# Side-chain swaps in a minibinder against a DprA winged helix domain-containing protein

The target is a DprA winged helix domain-containing protein, possibly represented here by a single domain.

Target sequence: MACVTDGQPSESGRSMIEAVAAGARTAEDVARQTGLPLFRVRGGLRDLVASGLLVETADGYHRP

Starting minibinder sequence: SRLMRRIKRRIRKVRRMFIRFMRRLERQLRRAIRRGDRRRARKIIRKARQAVRDYKEHIVIIIKQELRADPNPSAEDIAEILAILAALQ

Modelled complex:
Amino acid sequence: MACVTDGQPSESGRSMIEAVAAGARTAEDVARQTGLPLFRVRGGLRDLVASGLLVETADGYHRP
Amino acid sequence: SRLMRRIKRRIRKVRRMFIRFMRRLERQLRRAIRRGDRRRARKIIRKARQAVRDYKEHIVIIIKQELRADPNPSAEDIAEILAILAALQ
Repeated sequence: MACVTDGQPSESGRSMIEAVAAGARTAEDVARQTGLPLFRVRGGLRDLVASGLLVETADGYHRP
Repeated sequence: SRLMRRIKRRIRKVRRMFIRFMRRLERQLRRAIRRGDRRRARKIIRKARQAVRDYKEHIVIIIKQELRADPNPSAEDIAEILAILAALQ
């Protein structure tokens, strides 16, 4: 499931970005907040980081 | 039992989504191979392997959550849970 298409986040991609904006830091936090299964969340967060829509640090995922 | 019905229901939901996701990756992989896009094909394979690991982890998380919520599972329930966990290996 692609979380980014043509540089724009999909619906699930937006849900993950919103969870991070609301304070989620880890993939488990994001899965809990979005209701999405872990395999989609971990893959989606990686895609969002690769596209520059999120940043991964030692403290977890953040908005750029 | 009610515990096992809840666990099985939650697992079925995640499994259906996992199967759909894996079918999509298969189509993407077939397309990448036809185009000779070896870099993309390798990326898809890595994504598939990671998805398998994350799926198994999610099954374990479901079981832990349900056991925490039900403090007195029967011996029969415990045996079924162990069978599910063994099948993940």

All structures and outcomes described here are computed predictions, and none has been tested by experiment.

## The binder's two contact helices

The first round puts alanine in place of Lys47, a residue on the binder's second helix with no lasting target contact. Predicted binding is essentially unchanged, so the starting design remains the baseline, the best design so far and the one that receives the next swap. Alanine finds no partner either, which suggests that the position contributes little.

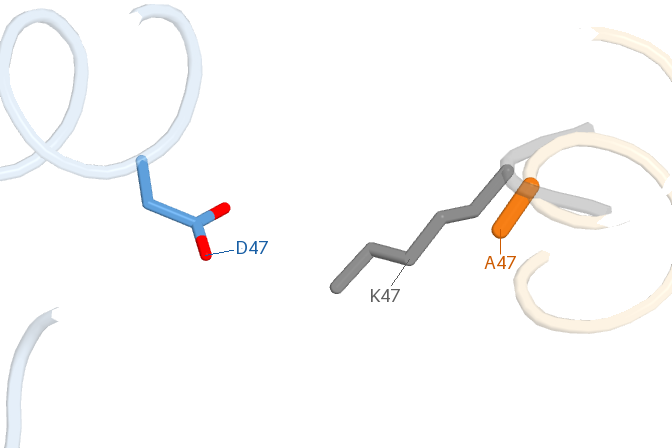
Alanine (orange) in place of the binder's Lys47 (gray), with the target's Asp47 in blue. Each close-up shows one of several predicted models, with close polar atoms joined by dashes; a bond that most other predictions lack is treated as absent in the text.

Next comes tyrosine in place of His58, which rests against the target's Pro37 and Leu38 and forms a hydrogen bond to the Leu38 backbone. Predicted binding is weaker, and histidine stays. The variant cannot be placed reliably on the target; the longer tyrosine may be unable to make the same bond without pushing the helix away.

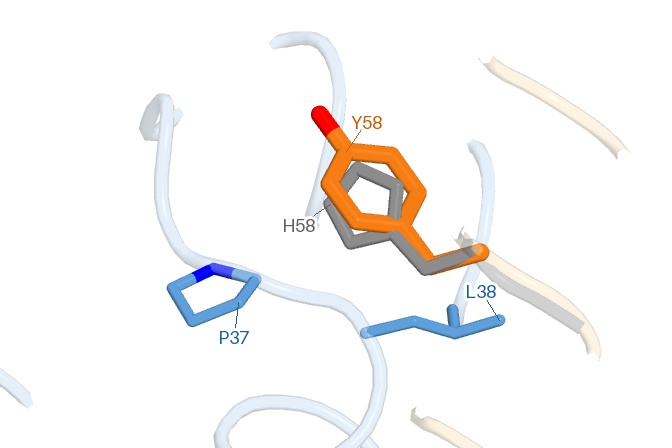
Tyrosine in place of His58, overlaid on the earlier pose with target Pro37 and Leu38.

On the first helix, serine is tried in place of Val14, which only grazes the target's Pro37 and Phe39. The swap weakens predicted binding and is dropped. No dependable structure emerges, but a small polar side chain plausibly suits this nonpolar patch less well than valine.

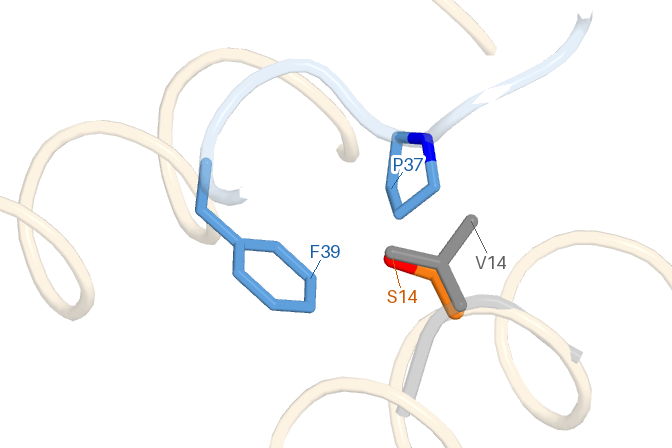
Serine in place of Val14, superimposed on the earlier pose with target Pro37 and Phe39.

## The second helix opposite the target's Leu38, Phe39 and Arg42

Arginine in place of Glu57 reverses the charge of a residue that touches the target's Leu38, forms a salt bridge with its Arg42 and lies near its similarly charged Glu28. Binding is predicted to be weaker, leaving the baseline as it is. The variant's placement is uncertain, though repulsion from Arg42 or sheer bulk could outweigh any attraction to Glu28.

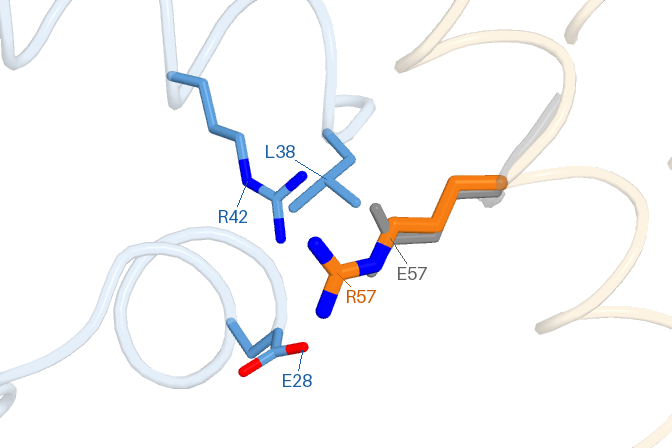
Arginine in place of Glu57, laid over the earlier pose with target Glu28, Leu38 and Arg42.

The following round puts tyrosine in place of Asp54, which lies against the target's Phe39 and Arg42 and pairs its charge with the latter. Predicted binding weakens, and aspartate is retained. There is no trustworthy pose to inspect, but a large neutral ring cannot keep the salt bridge, a likely source of the loss.

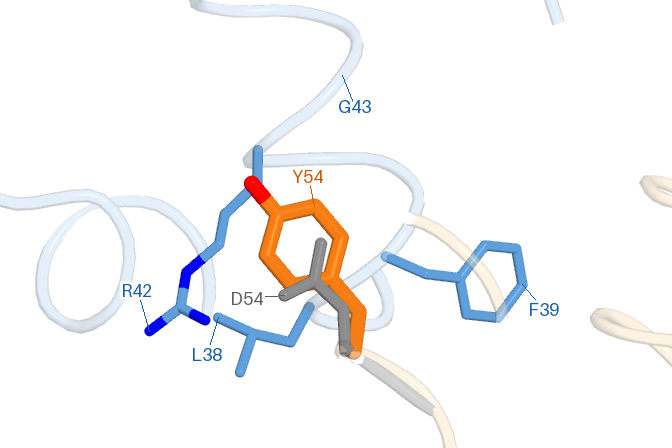
Tyrosine in place of Asp54, overlaid on the earlier pose with target Leu38, Phe39, Arg42 and Gly43.

Leucine in place of Ala51 enlarges a side chain that just reaches the target's Phe39. Predicted binding stays about level, and the swap is not kept. The binder's Leu51, Val14 and Met17 now press on Phe39, and its Asp54 gains a salt bridge to target Arg46 while losing its packing against target Arg42. The binder's Glu57 parts from target Leu38 and Glu28. These gains and losses may simply cancel.

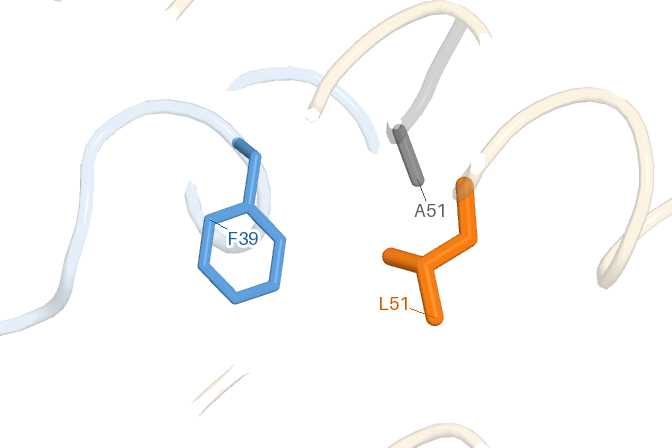
Leucine in place of Ala51, with the target's Phe39.

Valine in place of Glu57 removes the charge from the residue that sits among the target's Glu28, Leu38 and Arg42. Predicted binding is stronger, and this variant becomes the baseline. Valine gives up the salt bridge but keeps the Leu38 contact. Elsewhere in the binder, Gln50 meets target Arg42, Asp54 reaches target Leu38, and Arg24 loses touch with target Met1. Taken with the arginine result, this suggests that either charge at position 57 meets a repelling neighbor, whereas a compact nonpolar group covers Leu38 without conflict.

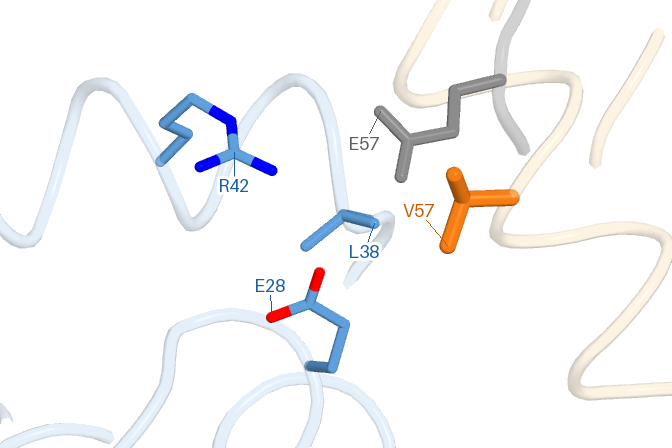
Valine in place of Glu57, with the target's Glu28, Leu38 and Arg42.

## The target surface from Pro37 to Arg40

Tyrosine in place of Phe18 adds a hydroxyl to a first-helix ring that leans on the target's Phe39. Against the Val57 baseline, predicted binding is much weaker, and the swap is discarded. The complex has no reliable geometry, so it is only an inference that the hydroxyl lacks room or is buried without a hydrogen-bonding partner.

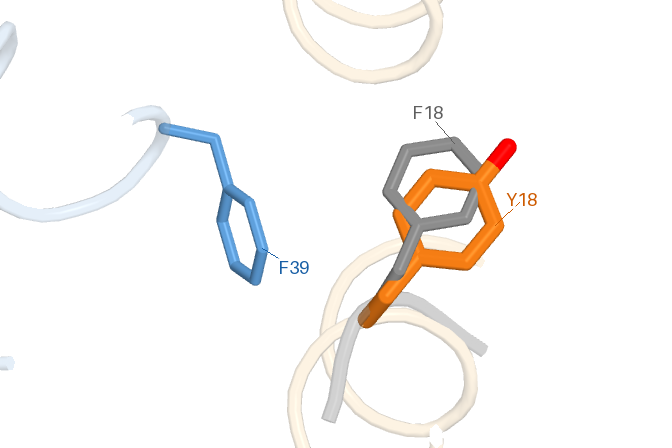
Tyrosine in place of Phe18, with the target's Phe39.

One helical turn along, arginine goes in place of Phe21, whose ring contacts the target's Phe39 and Arg40 in the baseline. Far weaker predicted binding rules out the swap. Although the binder's position is unresolved, the change probably sacrifices aromatic packing and brings a positive charge close to Arg40.

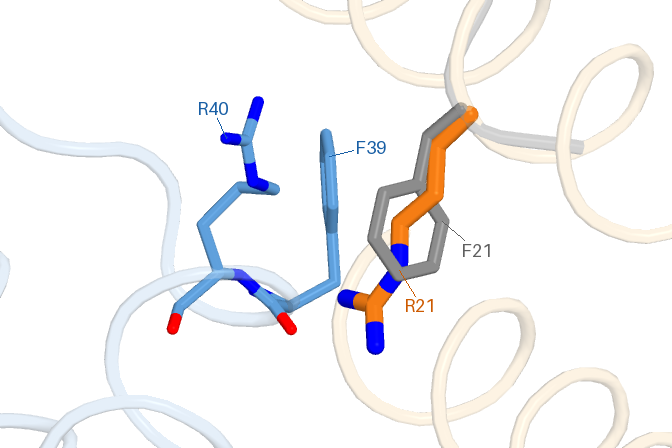
Arginine in place of Phe21, superimposed on the earlier pose with target Phe39 and Arg40.

Glutamate in place of Phe21 presents the opposite charge to the same target pair, Phe39 and Arg40. Predicted binding is again much weaker, and phenylalanine stays. This variant also lacks a convincing pose. Since both charges fare poorly, loss of the nonpolar ring is a likelier common cause than repulsion alone.

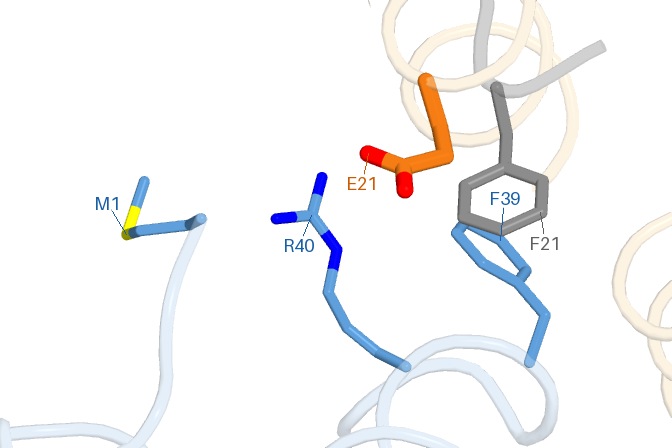
Glutamate in place of Phe21, with the target's Met1, Phe39 and Arg40.

The next swap is glutamine in place of His58, the second-helix residue that touches target Pro37 and Leu38 and bonds to the Leu38 backbone. Predicted binding becomes much stronger, and Gln58 joins Val57 in the baseline. Glutamine preserves the hydrogen bond and the Pro37 contact, though it no longer packs against Leu38. The binder's Val14 and Met17 settle onto target Phe39, while its Asp54 loses packing against target Arg42. A slim, flexible amide may reach the backbone more easily than a histidine or tyrosine ring, letting the first helix sit more snugly.

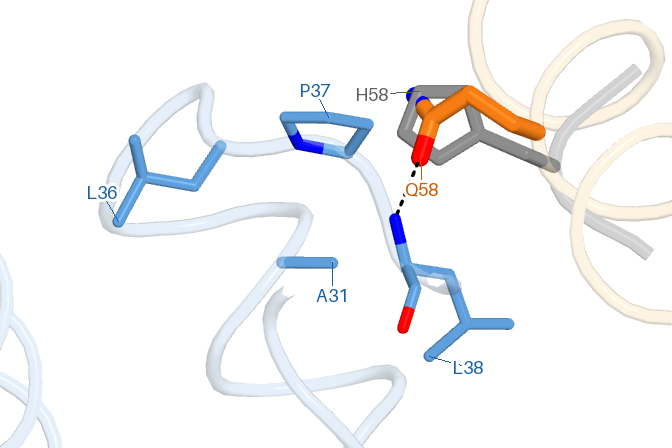
Glutamine in place of His58, with the target's Ala31, Leu36, Pro37 and Leu38.

Phenylalanine in place of Met17 alters a binder residue that now spans the target's Pro37 and Phe39. The result is far weaker predicted binding, so methionine is kept. The variant's contacts cannot be established, but a rigid ring may not fit a space to which the flexible methionine adapts.

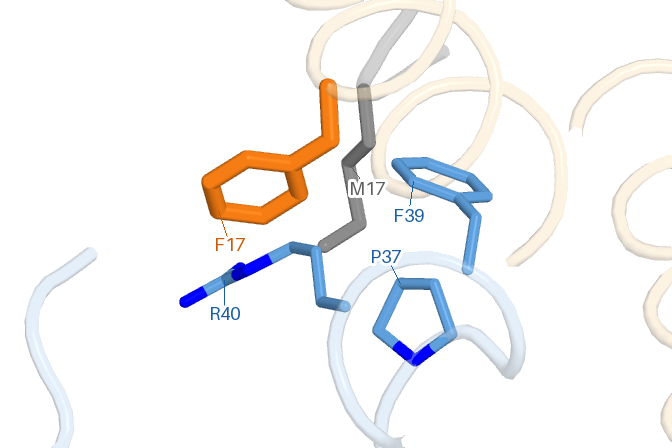
Phenylalanine in place of Met17, with the target's Pro37, Phe39 and Arg40.

## Flanking contacts with the target's Met1 and Arg42

Leucine is then tried in place of Arg24, a first-helix residue whose intermittent contact with target Met1 is present in this baseline. Predicted binding is much weaker, and arginine remains. Leucine makes no persistent contact with the target, but losing so variable an interaction does not explain an effect this large.

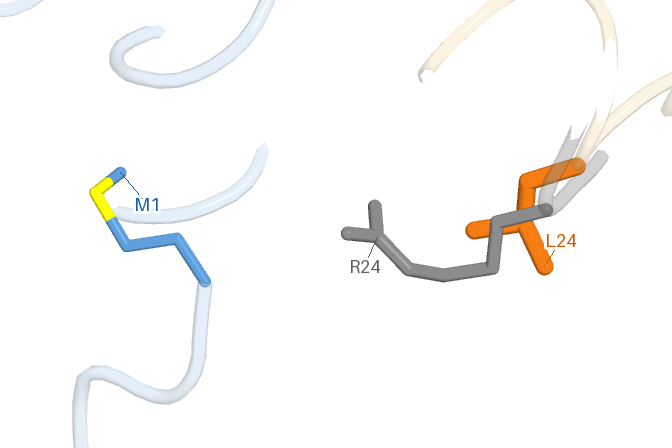
Leucine in place of Arg24, with the target's Met1.

On the second helix, tryptophan goes in place of Gln50, which lies against the target's Arg42. Predicted binding weakens sharply, and the baseline stands. Tryptophan can stack on arginine in other settings, but no credible arrangement appears here, perhaps because the ring system is too bulky.

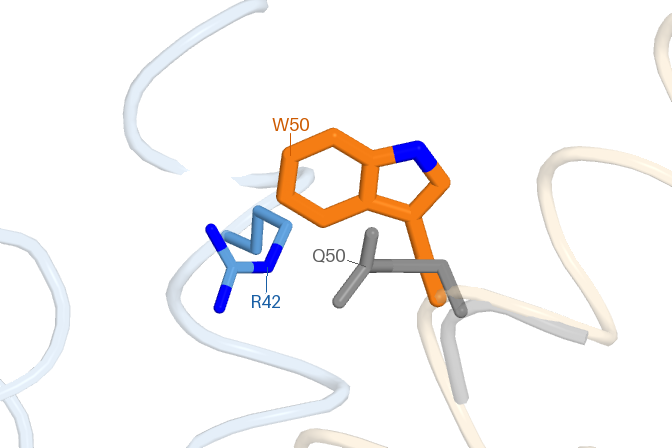
Tryptophan in place of Gln50, laid over the earlier pose with target Arg42.

## Side chains around the target's Phe39

Isoleucine in place of Val14 adds one carbon to a binder side chain that now rests on the target's Phe39. Binding is predicted to be weaker, and valine is retained. Isoleucine touches target Pro37 instead of Phe39. Together with the earlier serine swap, this points to a preference for a nonpolar group of about valine's size.

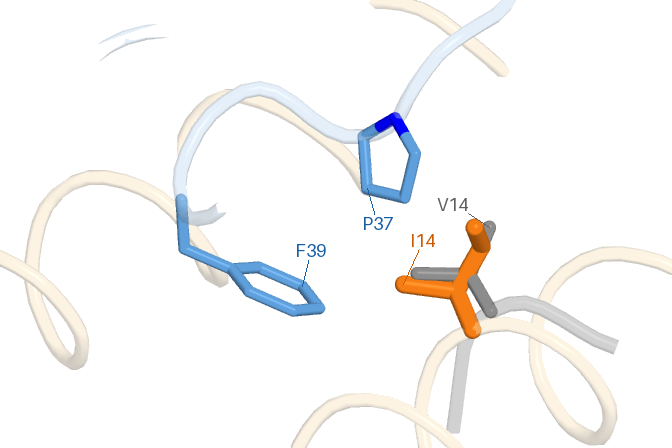
Isoleucine in place of Val14, with the target's Pro37 and Phe39.

Valine in place of Met17 shortens the side chain that bridges target Pro37 and Phe39. This round gives much weaker predicted binding, and the swap is set aside. Valine still reaches Phe39, but both it and the binder's Gln58 are out of contact with Pro37. Given the phenylalanine result, the position seems to need methionine's combination of reach and flexibility.

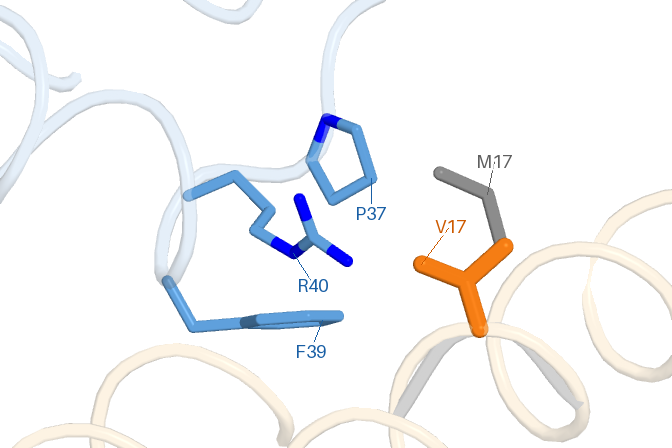
Valine in place of Met17, with the target's Pro37, Phe39 and Arg40.

Glutamine in place of Phe21 sets a neutral polar group where the ring meets target Phe39 and Arg40. Predicted binding is far weaker, and the baseline is unchanged. No pose can be assigned with confidence. Positive, negative and neutral replacements all share this outcome, supporting the inference that the ring's nonpolar surface is what matters.

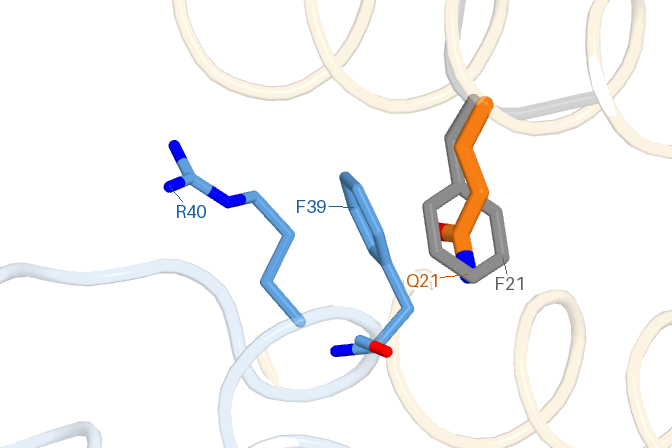
Glutamine in place of Phe21, overlaid on the earlier pose with target Phe39 and Arg40.

## Charged positions along the second helix

Asparagine in place of Asp54 neutralizes a residue that touches the target's Leu38 and Phe39 and forms a salt bridge with its Arg42. The swap leaves predicted binding much weaker and is not adopted. The new contacts are unknown, as the placement is unreliable. Because asparagine nearly matches aspartate in shape, the missing charge is the likely cause, in keeping with the tyrosine result.

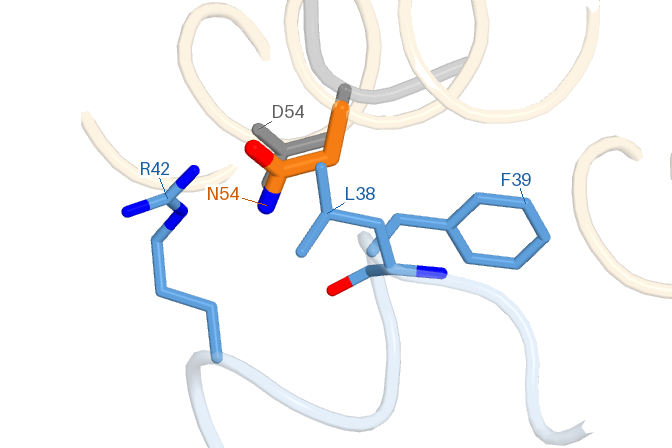
Asparagine in place of Asp54, superimposed on the earlier pose with target Leu38, Phe39 and Arg42.

Farther along the helix, glutamate goes in place of Lys64, which has no stable partner on the target. Predicted binding is stronger, and the swap enters the baseline. Glu64 forms a salt bridge with target Arg32, while the binder's Asp54 regains its packing against target Arg42 and its Val57 reaches target Glu28. The new charge pair probably anchors this part of the helix, where lysine offers Arg32 only a like charge.

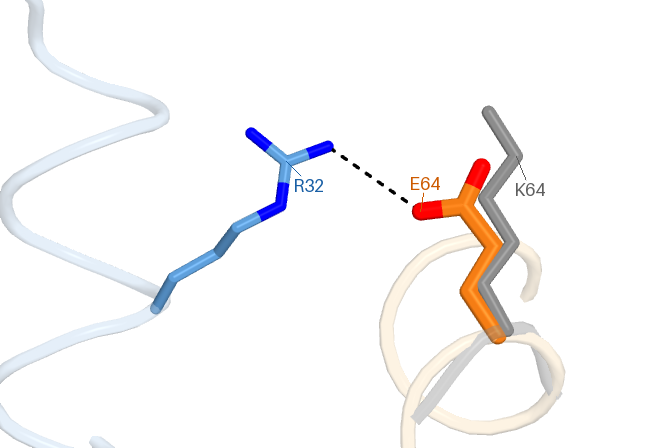
Glutamate in place of Lys64, with the target's Arg32.

## The interface as a whole

The best design overall carries valine in place of Glu57, glutamine in place of His58 and glutamate in place of Lys64. Its predicted binding is much stronger than that of the starting design, and its interface is modelled with confidence.

Final sequence: SRLMRRIKRRIRKVRRMFIRFMRRLERQLRRAIRRGDRRRARKIIRKARQAVRDYKVQIVIIIEQELRADPNPSAEDIAEILAILAALQ

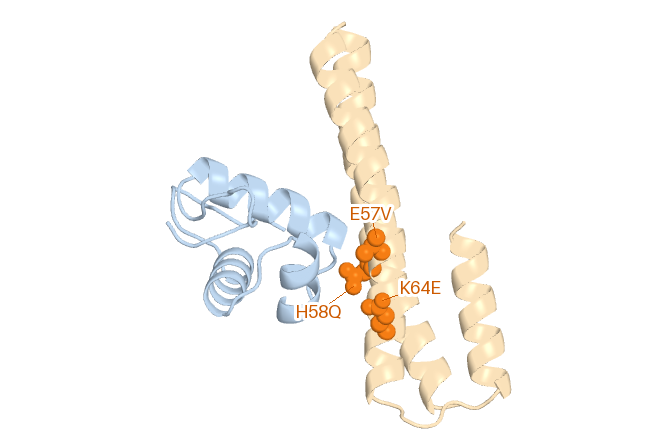
The final complex, with the target in pale blue, the binder in pale orange and the side chains that differ from the start as orange spheres.

The predictions favor a closely fitted nonpolar cluster around the target's Phe39. On the binder's first helix, this means a small valine at position 14, a flexible methionine at 17 that also reaches target Pro37, and phenylalanines at 18 and 21. Arginine is preferred to leucine at 24 for reasons that remain unclear, since it ends up near the like charge of target Arg40.

On the second helix, they favor aspartate at 54 and glutamate at 64, paired with the target's Arg42 and Arg32 respectively. Between these belong a compact nonpolar residue at 57, against target Leu38, and a glutamine at 58 that bonds to the Leu38 backbone. The binder's Gln50 lies against target Arg42. Its Tyr55 and Ile61 touch target Phe39 and Arg32 respectively, though no swap tests either.

The predictions argue against bulkier rings at binder positions 17, 50 and 58, a shortened side chain at 17, serine or isoleucine at 14, and added polarity at 18 or 21. They also favor judging each charge by all its neighbors: position 54 should keep its negative charge, whereas position 57, lying between opposite target charges, does best with none.